# Side-chain preferences of a minibinder against an Ammonifex degensii XRE regulator

The target is an XRE-family transcriptional regulator from Ammonifex degensii, or possibly one domain of it.

Target sequence: MKLTRLKLLRLRRGLTCAEVARKLGYQRTYLSAIENGSVRAGEALRKTLAHFFACGEHELFDESGYARPE

Starting minibinder: SKRRRRLKREIKKREKAINAVKEKYKDDKETVKELEDFLQLLKSILKKGEYDLLESLMKKYAVASKLENDDGTFNDKAIKEFLKKLKEQ

In silico complex, binder last:
Amino acid sequence: MKLTRLKLLRLRRGLTCAEVARKLGYQRTYLSAIENGSVRAGEALRKTLAHFFACGEHELFDESGYARPE
Amino acid sequence: SKRRRRLKREIKKREKAINAVKEKYKDDKETVKELEDFLQLLKSILKKGEYDLLESLMKKYAVASKLENDDGTFNDKAIKEFLKKLKEQ
Repeated sequence: MKLTRLKLLRLRRGLTCAEVARKLGYQRTYLSAIENGSVRAGEALRKTLAHFFACGEHELFDESGYARPE
Repeated sequence: SKRRRRLKREIKKREKAINAVKEKYKDDKETVKELEDFLQLLKSILKKGEYDLLESLMKKYAVASKLENDDGTFNDKAIKEFLKKLKEQ
């Protein structure tokens, strides 16, 4: 498992993946795969996560929609 | 630093116990992966110098220091609690 910018940001906020998934209406395992860089995040999810964490999409995701490594 | 060295020793203690649990659960590939992922997470955070975060995670997962009893046998209750907590992360 690789530490991504998204995962580190979540951990710094003291949130579990389960908590974020619940607040945003996603399955925990899906969000976990997104934040680990295993699954491409679609545009809607990328914008939702960027808004939730109050940062830019490109800080969190590469141009292909995968979570950037830390 | 003295703080970094102490935290590295704490991770090593958890690694020893977790490796024993991995052998116990070797046929459960999902559980083995979760245990490996936890160790790699702790190591990555140490490498980044995020010591306050690392201590916070070790406190949250304090049960990981209790996976083996003093006599070297497994603490099954602690192991079940630990695995349950890992699924939330």

All structures and binding effects described here are computed, and none has been measured.

## Contacts with the target's N-terminal region and A18

Round 1 combines D37G and L57Y in the starting design. Binder D37 rests against target M1, while binder L57 grazes target L11. The pair is predicted to be deleterious. No reliable binding pose emerges, and this round alone cannot separate the loss of the aspartate from the added bulk of tyrosine.

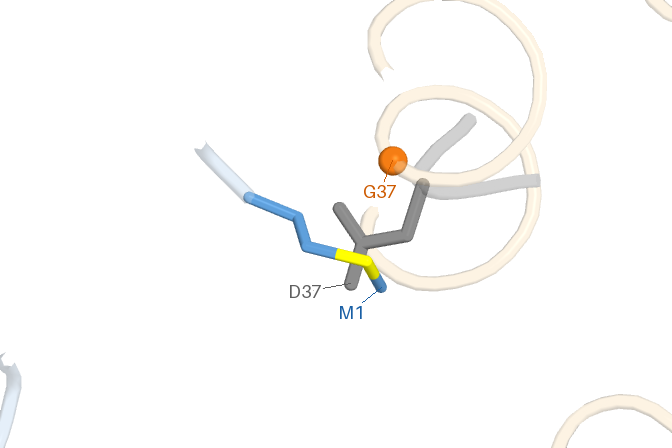
D37G beside target M1, with the old side chain in gray, the new one in orange and the target in blue. The close-ups each come from a single predicted structure, whose polar contacts are dashed; the text follows the consensus of the predictions, so the two can differ.

Round 2 tests E88K in the binder's fourth helix, where E88 forms a backbone-to-backbone hydrogen bond with target A18. The result is a predicted loss, with no dependable pose. Lysine has the same backbone groups, so the charge reversal may be responsible, perhaps through repulsion by nearby target R28.

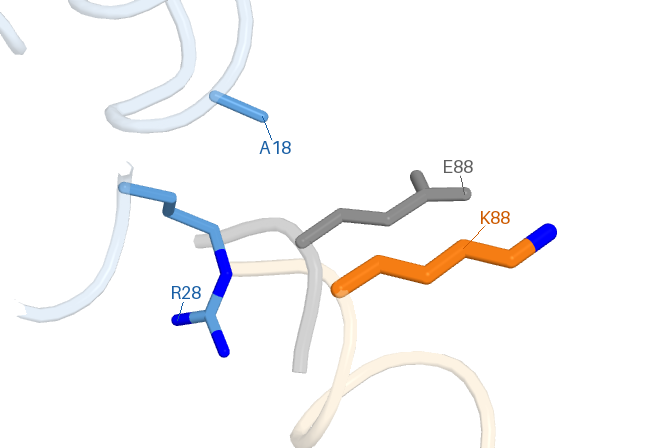
E88K with target A18 and R28.

In round 3, L41R replaces a second-helix leucine that packs against target L11. The variant underperforms in silico. Its placement on the target is uncertain, plausibly because a charged group is costly to bury against a leucine.

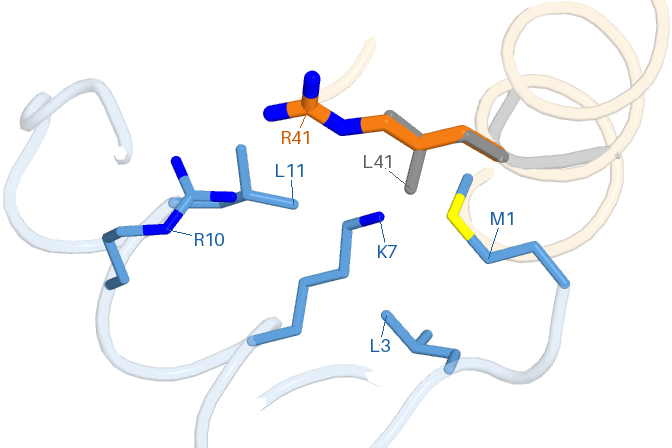
L41R overlaid on the parent's pose, with target M1, L3, K7, R10 and L11.

Round 4 pairs D37N with L53F. Binder D37 contacts target M1, and L53, in the third helix, lies against target L11. Together the mutations give a predicted loss. The complex is not reliably modelled; the phenylalanine ring may crowd the site, but neither change is isolated.

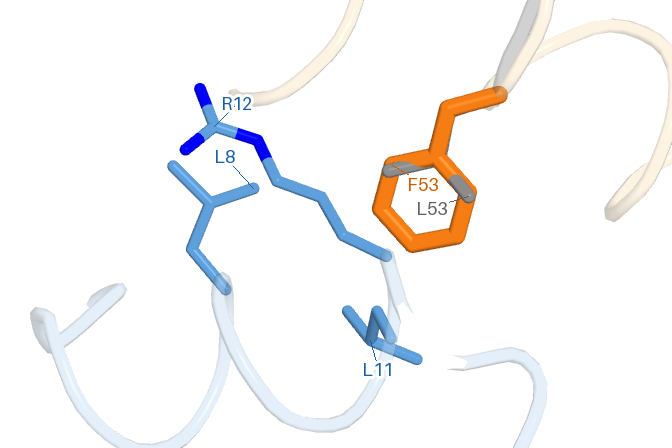
L53F superimposed on the parent's pose, with target L8, L11 and R12.

Round 5 introduces I45F at a binder residue that only brushes target L11. It is predicted to be deleterious. No convincing pose remains, which suggests that an aromatic ring overfills this space or disturbs the binder's own packing.

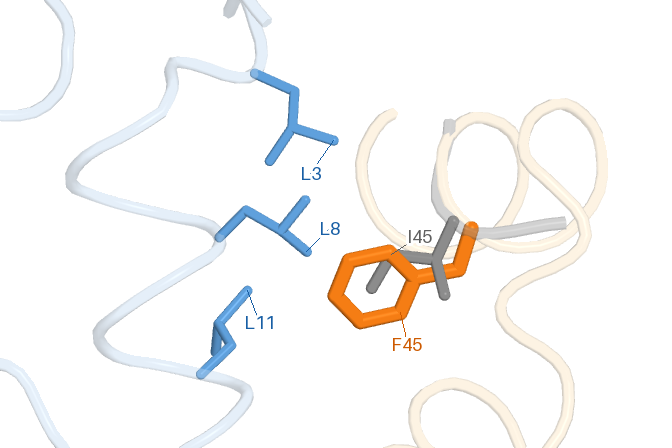
I45F overlaid on the parent's pose, with target L3, L8 and L11.

## Contacts around target R10 and R12

Round 6 combines E50R and Q89T. Binder loop residue E50 forms a salt bridge with target R12, and the terminal Q89 hydrogen-bonds to target R10 through its backbone and side chain. This variant underperforms the parent in silico and has no well-defined pose. Arginine could repel R12, and threonine may be too short to reach R10, so either could contribute.

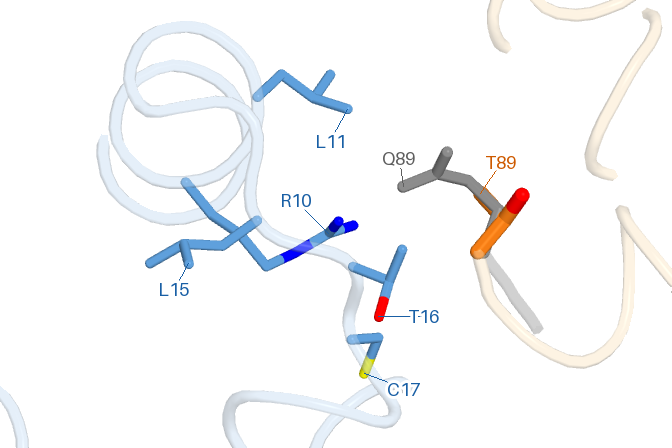
Q89T with target R10, L11, L15, T16 and C17.

Round 7 joins D37N to L53Q, altering the binder residues that touch target M1 and L11, respectively. A predicted loss follows, again without a trustworthy pose. A polar amide probably suits L11 poorly, although D37N, shared with round 4, could account for both results.

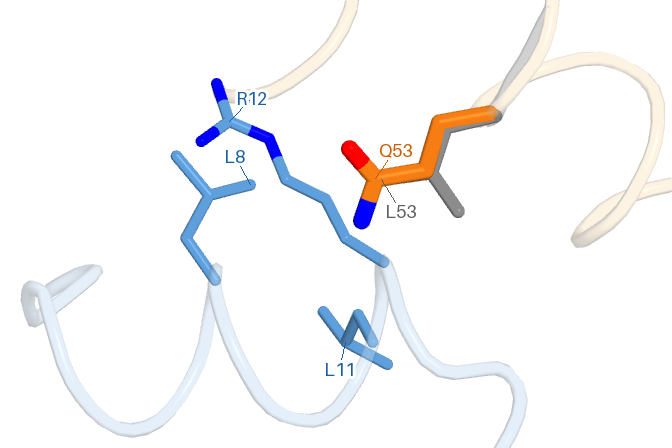
L53Q placed on the parent's pose, with target L8, L11 and R12.

## A binder loop and the second helix

Round 8 tests T73S at a binder loop position with no persistent target contact. The mutation is predicted to be neutral and is not retained. Serine also makes no lasting contact, so the missing methyl group probably matters little.

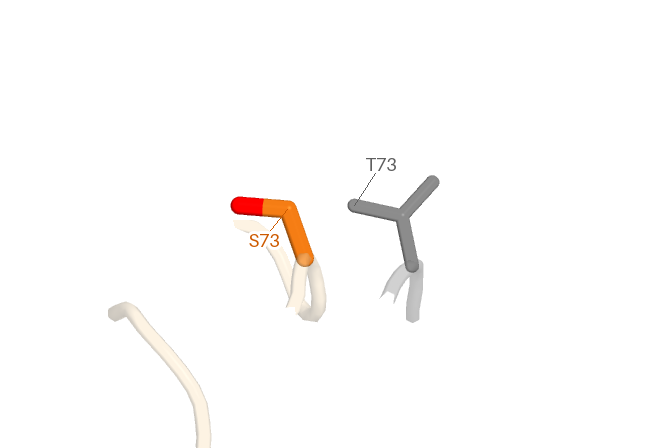
T73S, with no target residue near enough to be drawn.

Round 9 applies D37G alone, removing the side chain that rests on target M1. It matches the parent in silico, and the starting design remains in place. Glycine retains only a glancing contact with M1, so the aspartate appears dispensable. The loss in round 1 therefore probably arises from L57Y, alone or in combination.

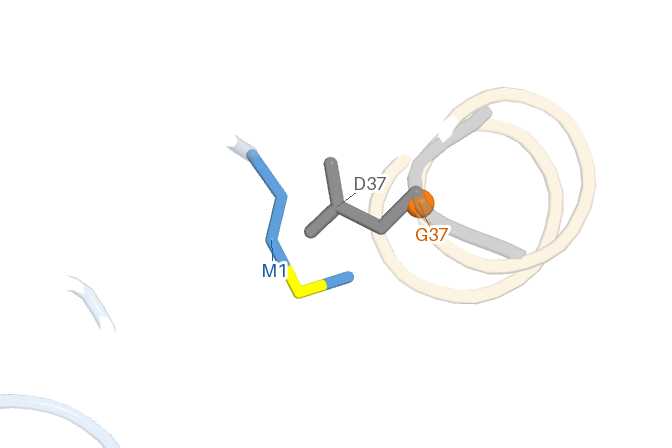
D37G next to target M1.

In round 10, K48L replaces a binder lysine that packs against target E70. The mutation yields a predicted gain and becomes the new parent. Leucine keeps the E70 contact. The lysine was not modelled in a salt bridge, so its charge may offer little, whereas leucine may better suit the neighboring target L3 and L8.

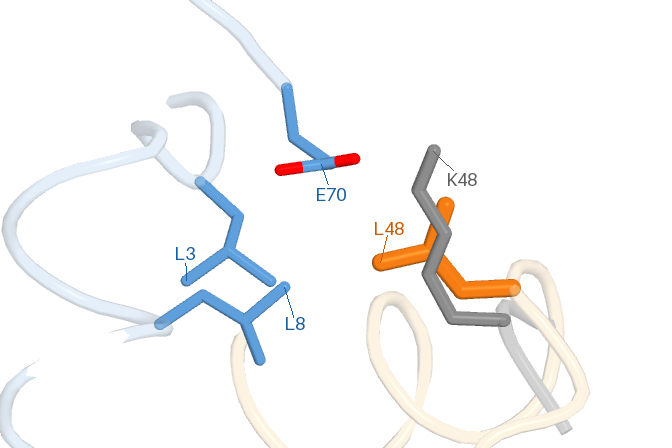
K48L with target L3, L8 and E70.

Round 11 adds S44Q to the K48L parent, in which binder S44 sits against target L3. It is predicted to be beneficial and is carried forward. Q44 hydrogen-bonds to the backbone of target M1, and binder Q40 now does so too. The longer side chain likely reaches main-chain groups that serine cannot, helping to secure the target's N-terminus.

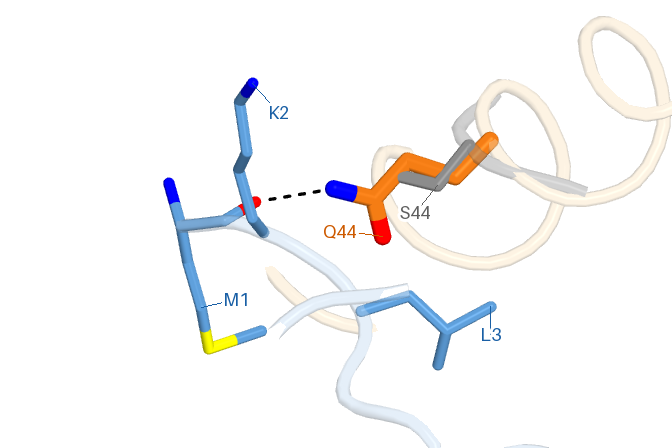
S44Q with target M1, K2 and L3.

## The binder's third helix and C-terminal end

Round 12 tests L57V, shortening a binder side chain that lightly touches target L11. The outcome is a predicted loss. Valine has no stable target contact, and the backbone hydrogen bond that the parent's Q89 makes with target C17 disappears. Given the tyrosine result in round 1, position 57 seems to favor the size and shape of leucine.

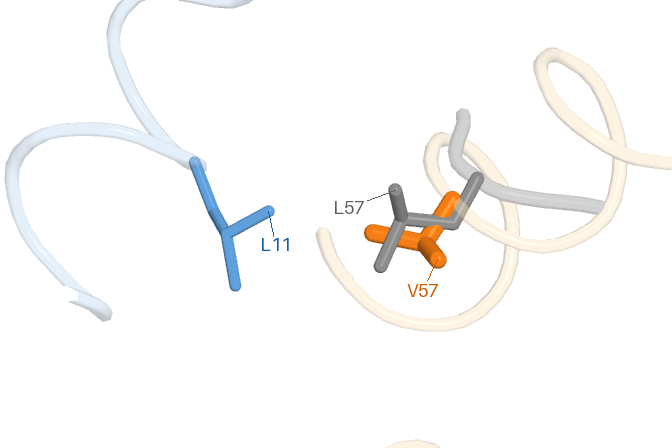
L57V near target L11.

Round 13 introduces E88T. In the current parent, the backbone of binder E88 hydrogen-bonds to the backbones of target C17 and A18. The variant underperforms in silico. T88 keeps the bond to A18 but not the one to C17, perhaps because its branched side chain shifts the main chain. Both lysine and threonine also remove the negative charge, which may itself be useful near target R28.

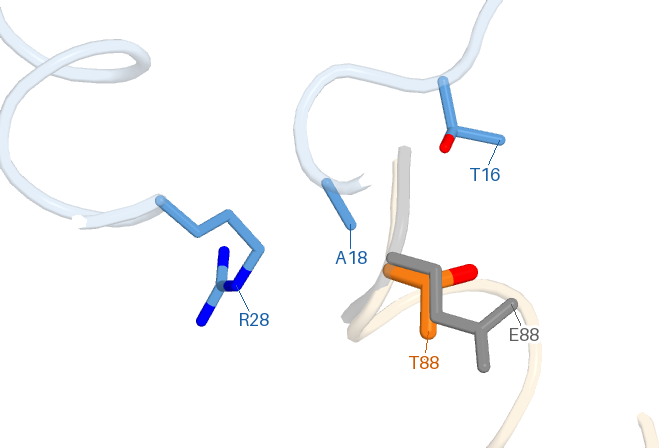
E88T with target T16, A18 and R28.

In round 14, Y61H changes a binder loop residue that has no consistent contact with the target. It outperforms the parent in silico and is retained. H61 makes no stable contact either, and binder Q89 loses its side-chain hydrogen bond to target R10. The contacts do not explain this gain.

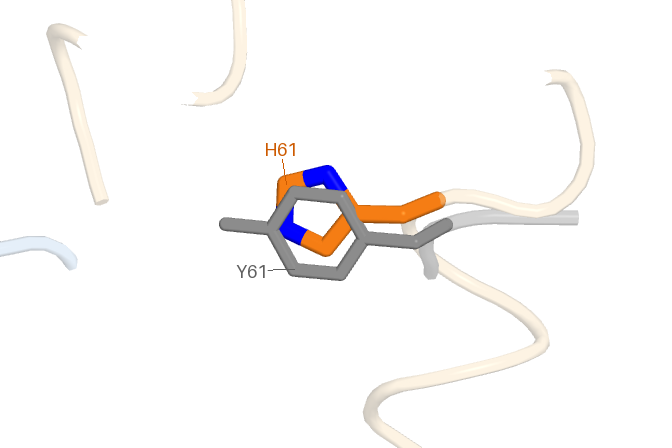
Y61H, with no target residue within drawing range.

Round 15 combines E50D and K87R. Binder E50 forms the salt bridge with target R12, and the backbone of binder K87 hydrogen-bonds to target R28. The pair is predicted to be beneficial, and both mutations enter the parent. D50 and R87 preserve these interactions, while binder L48 gains packing against target L8 and binder Q89 against target L11. The binder may sit more snugly, but neither mutation can be credited separately.

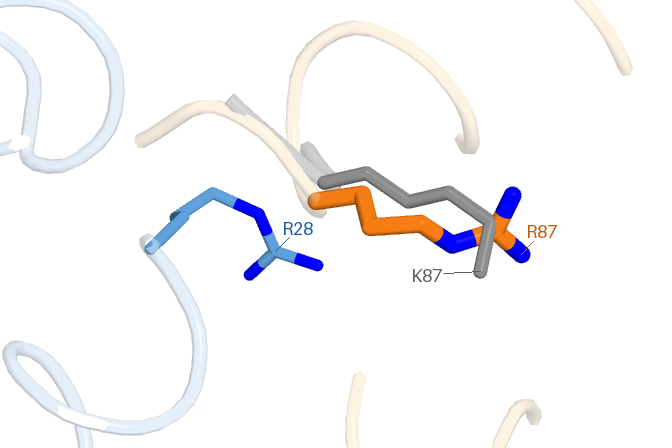
K87R beside target R28.

Round 16 tests L53A, truncating a binder leucine that now packs against target L11 and R12. The predicted loss is large, and the parent is kept. Alanine only skims R12, while binder Q44 loses its packing on target L3 and binder L48 its packing on target L8. L53 thus appears to be a nonpolar anchor that positions neighboring contacts, a reading consistent with the paired L53F and L53Q variants.

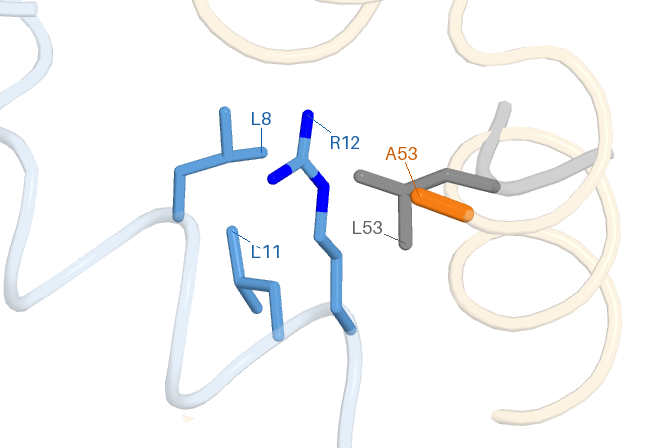
L53A with target L8, L11 and R12.

## What the target wants from a binder

The best design is the round 15 variant, which carries S44Q, K48L, E50D, Y61H and K87R. It far outperforms the starting design in silico, and its interface is predicted with confidence.

Its sequence: SKRRRRLKREIKKREKAINAVKEKYKDDKETVKELEDFLQLLKQILKLGDYDLLESLMKKHAVASKLENDDGTFNDKAIKEFLKKLREQ

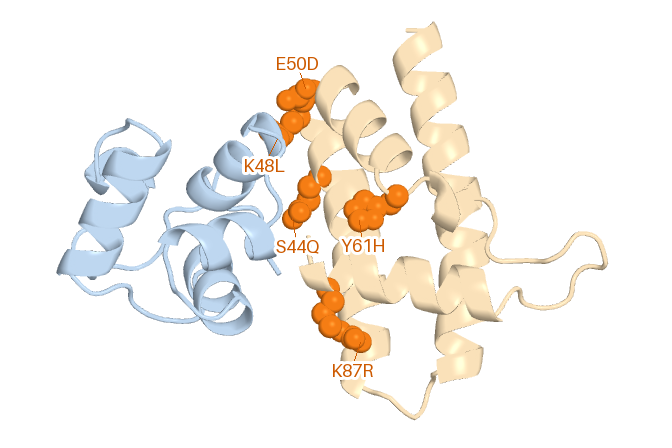
The whole final complex, with the target in pale blue, the binder in pale orange and the side chains that differ from the start as orange spheres.

The predictions favor aliphatic side chains over the target's leucine patch. Binder L53 covers target L11 and R12, L41 meets L11, and L48 packs against L8 and E70. Binder I45 and L57, at the margin of this patch, are best left unchanged among the options tested.

Around the patch, the predictions favor polar residues with suitable reach and charge. Binder Q44 ends up packed against target L3, Q40 bonds to the M1 backbone, and K60 to the G14 backbone. An acidic residue at binder position 50 pairs with target R12. The binder's C-terminal end attaches mainly through its own backbone, with R87 bonding to target R28, E88 to C17 and A18, and Q89 to R10 and C17. Histidine is preferred to tyrosine at binder position 61 for unclear reasons, whereas glycine at 37 and serine at 73 are tolerated.

The predictions disfavor shrinking binder L53 or L57, placing arginine at 41 or phenylalanine at 45, and replacing E88 with lysine or threonine. Aromatic residues at 53 or 57, glutamine at 53, arginine at 50 and threonine at 89 also look unfavorable, although each appears only alongside another mutation.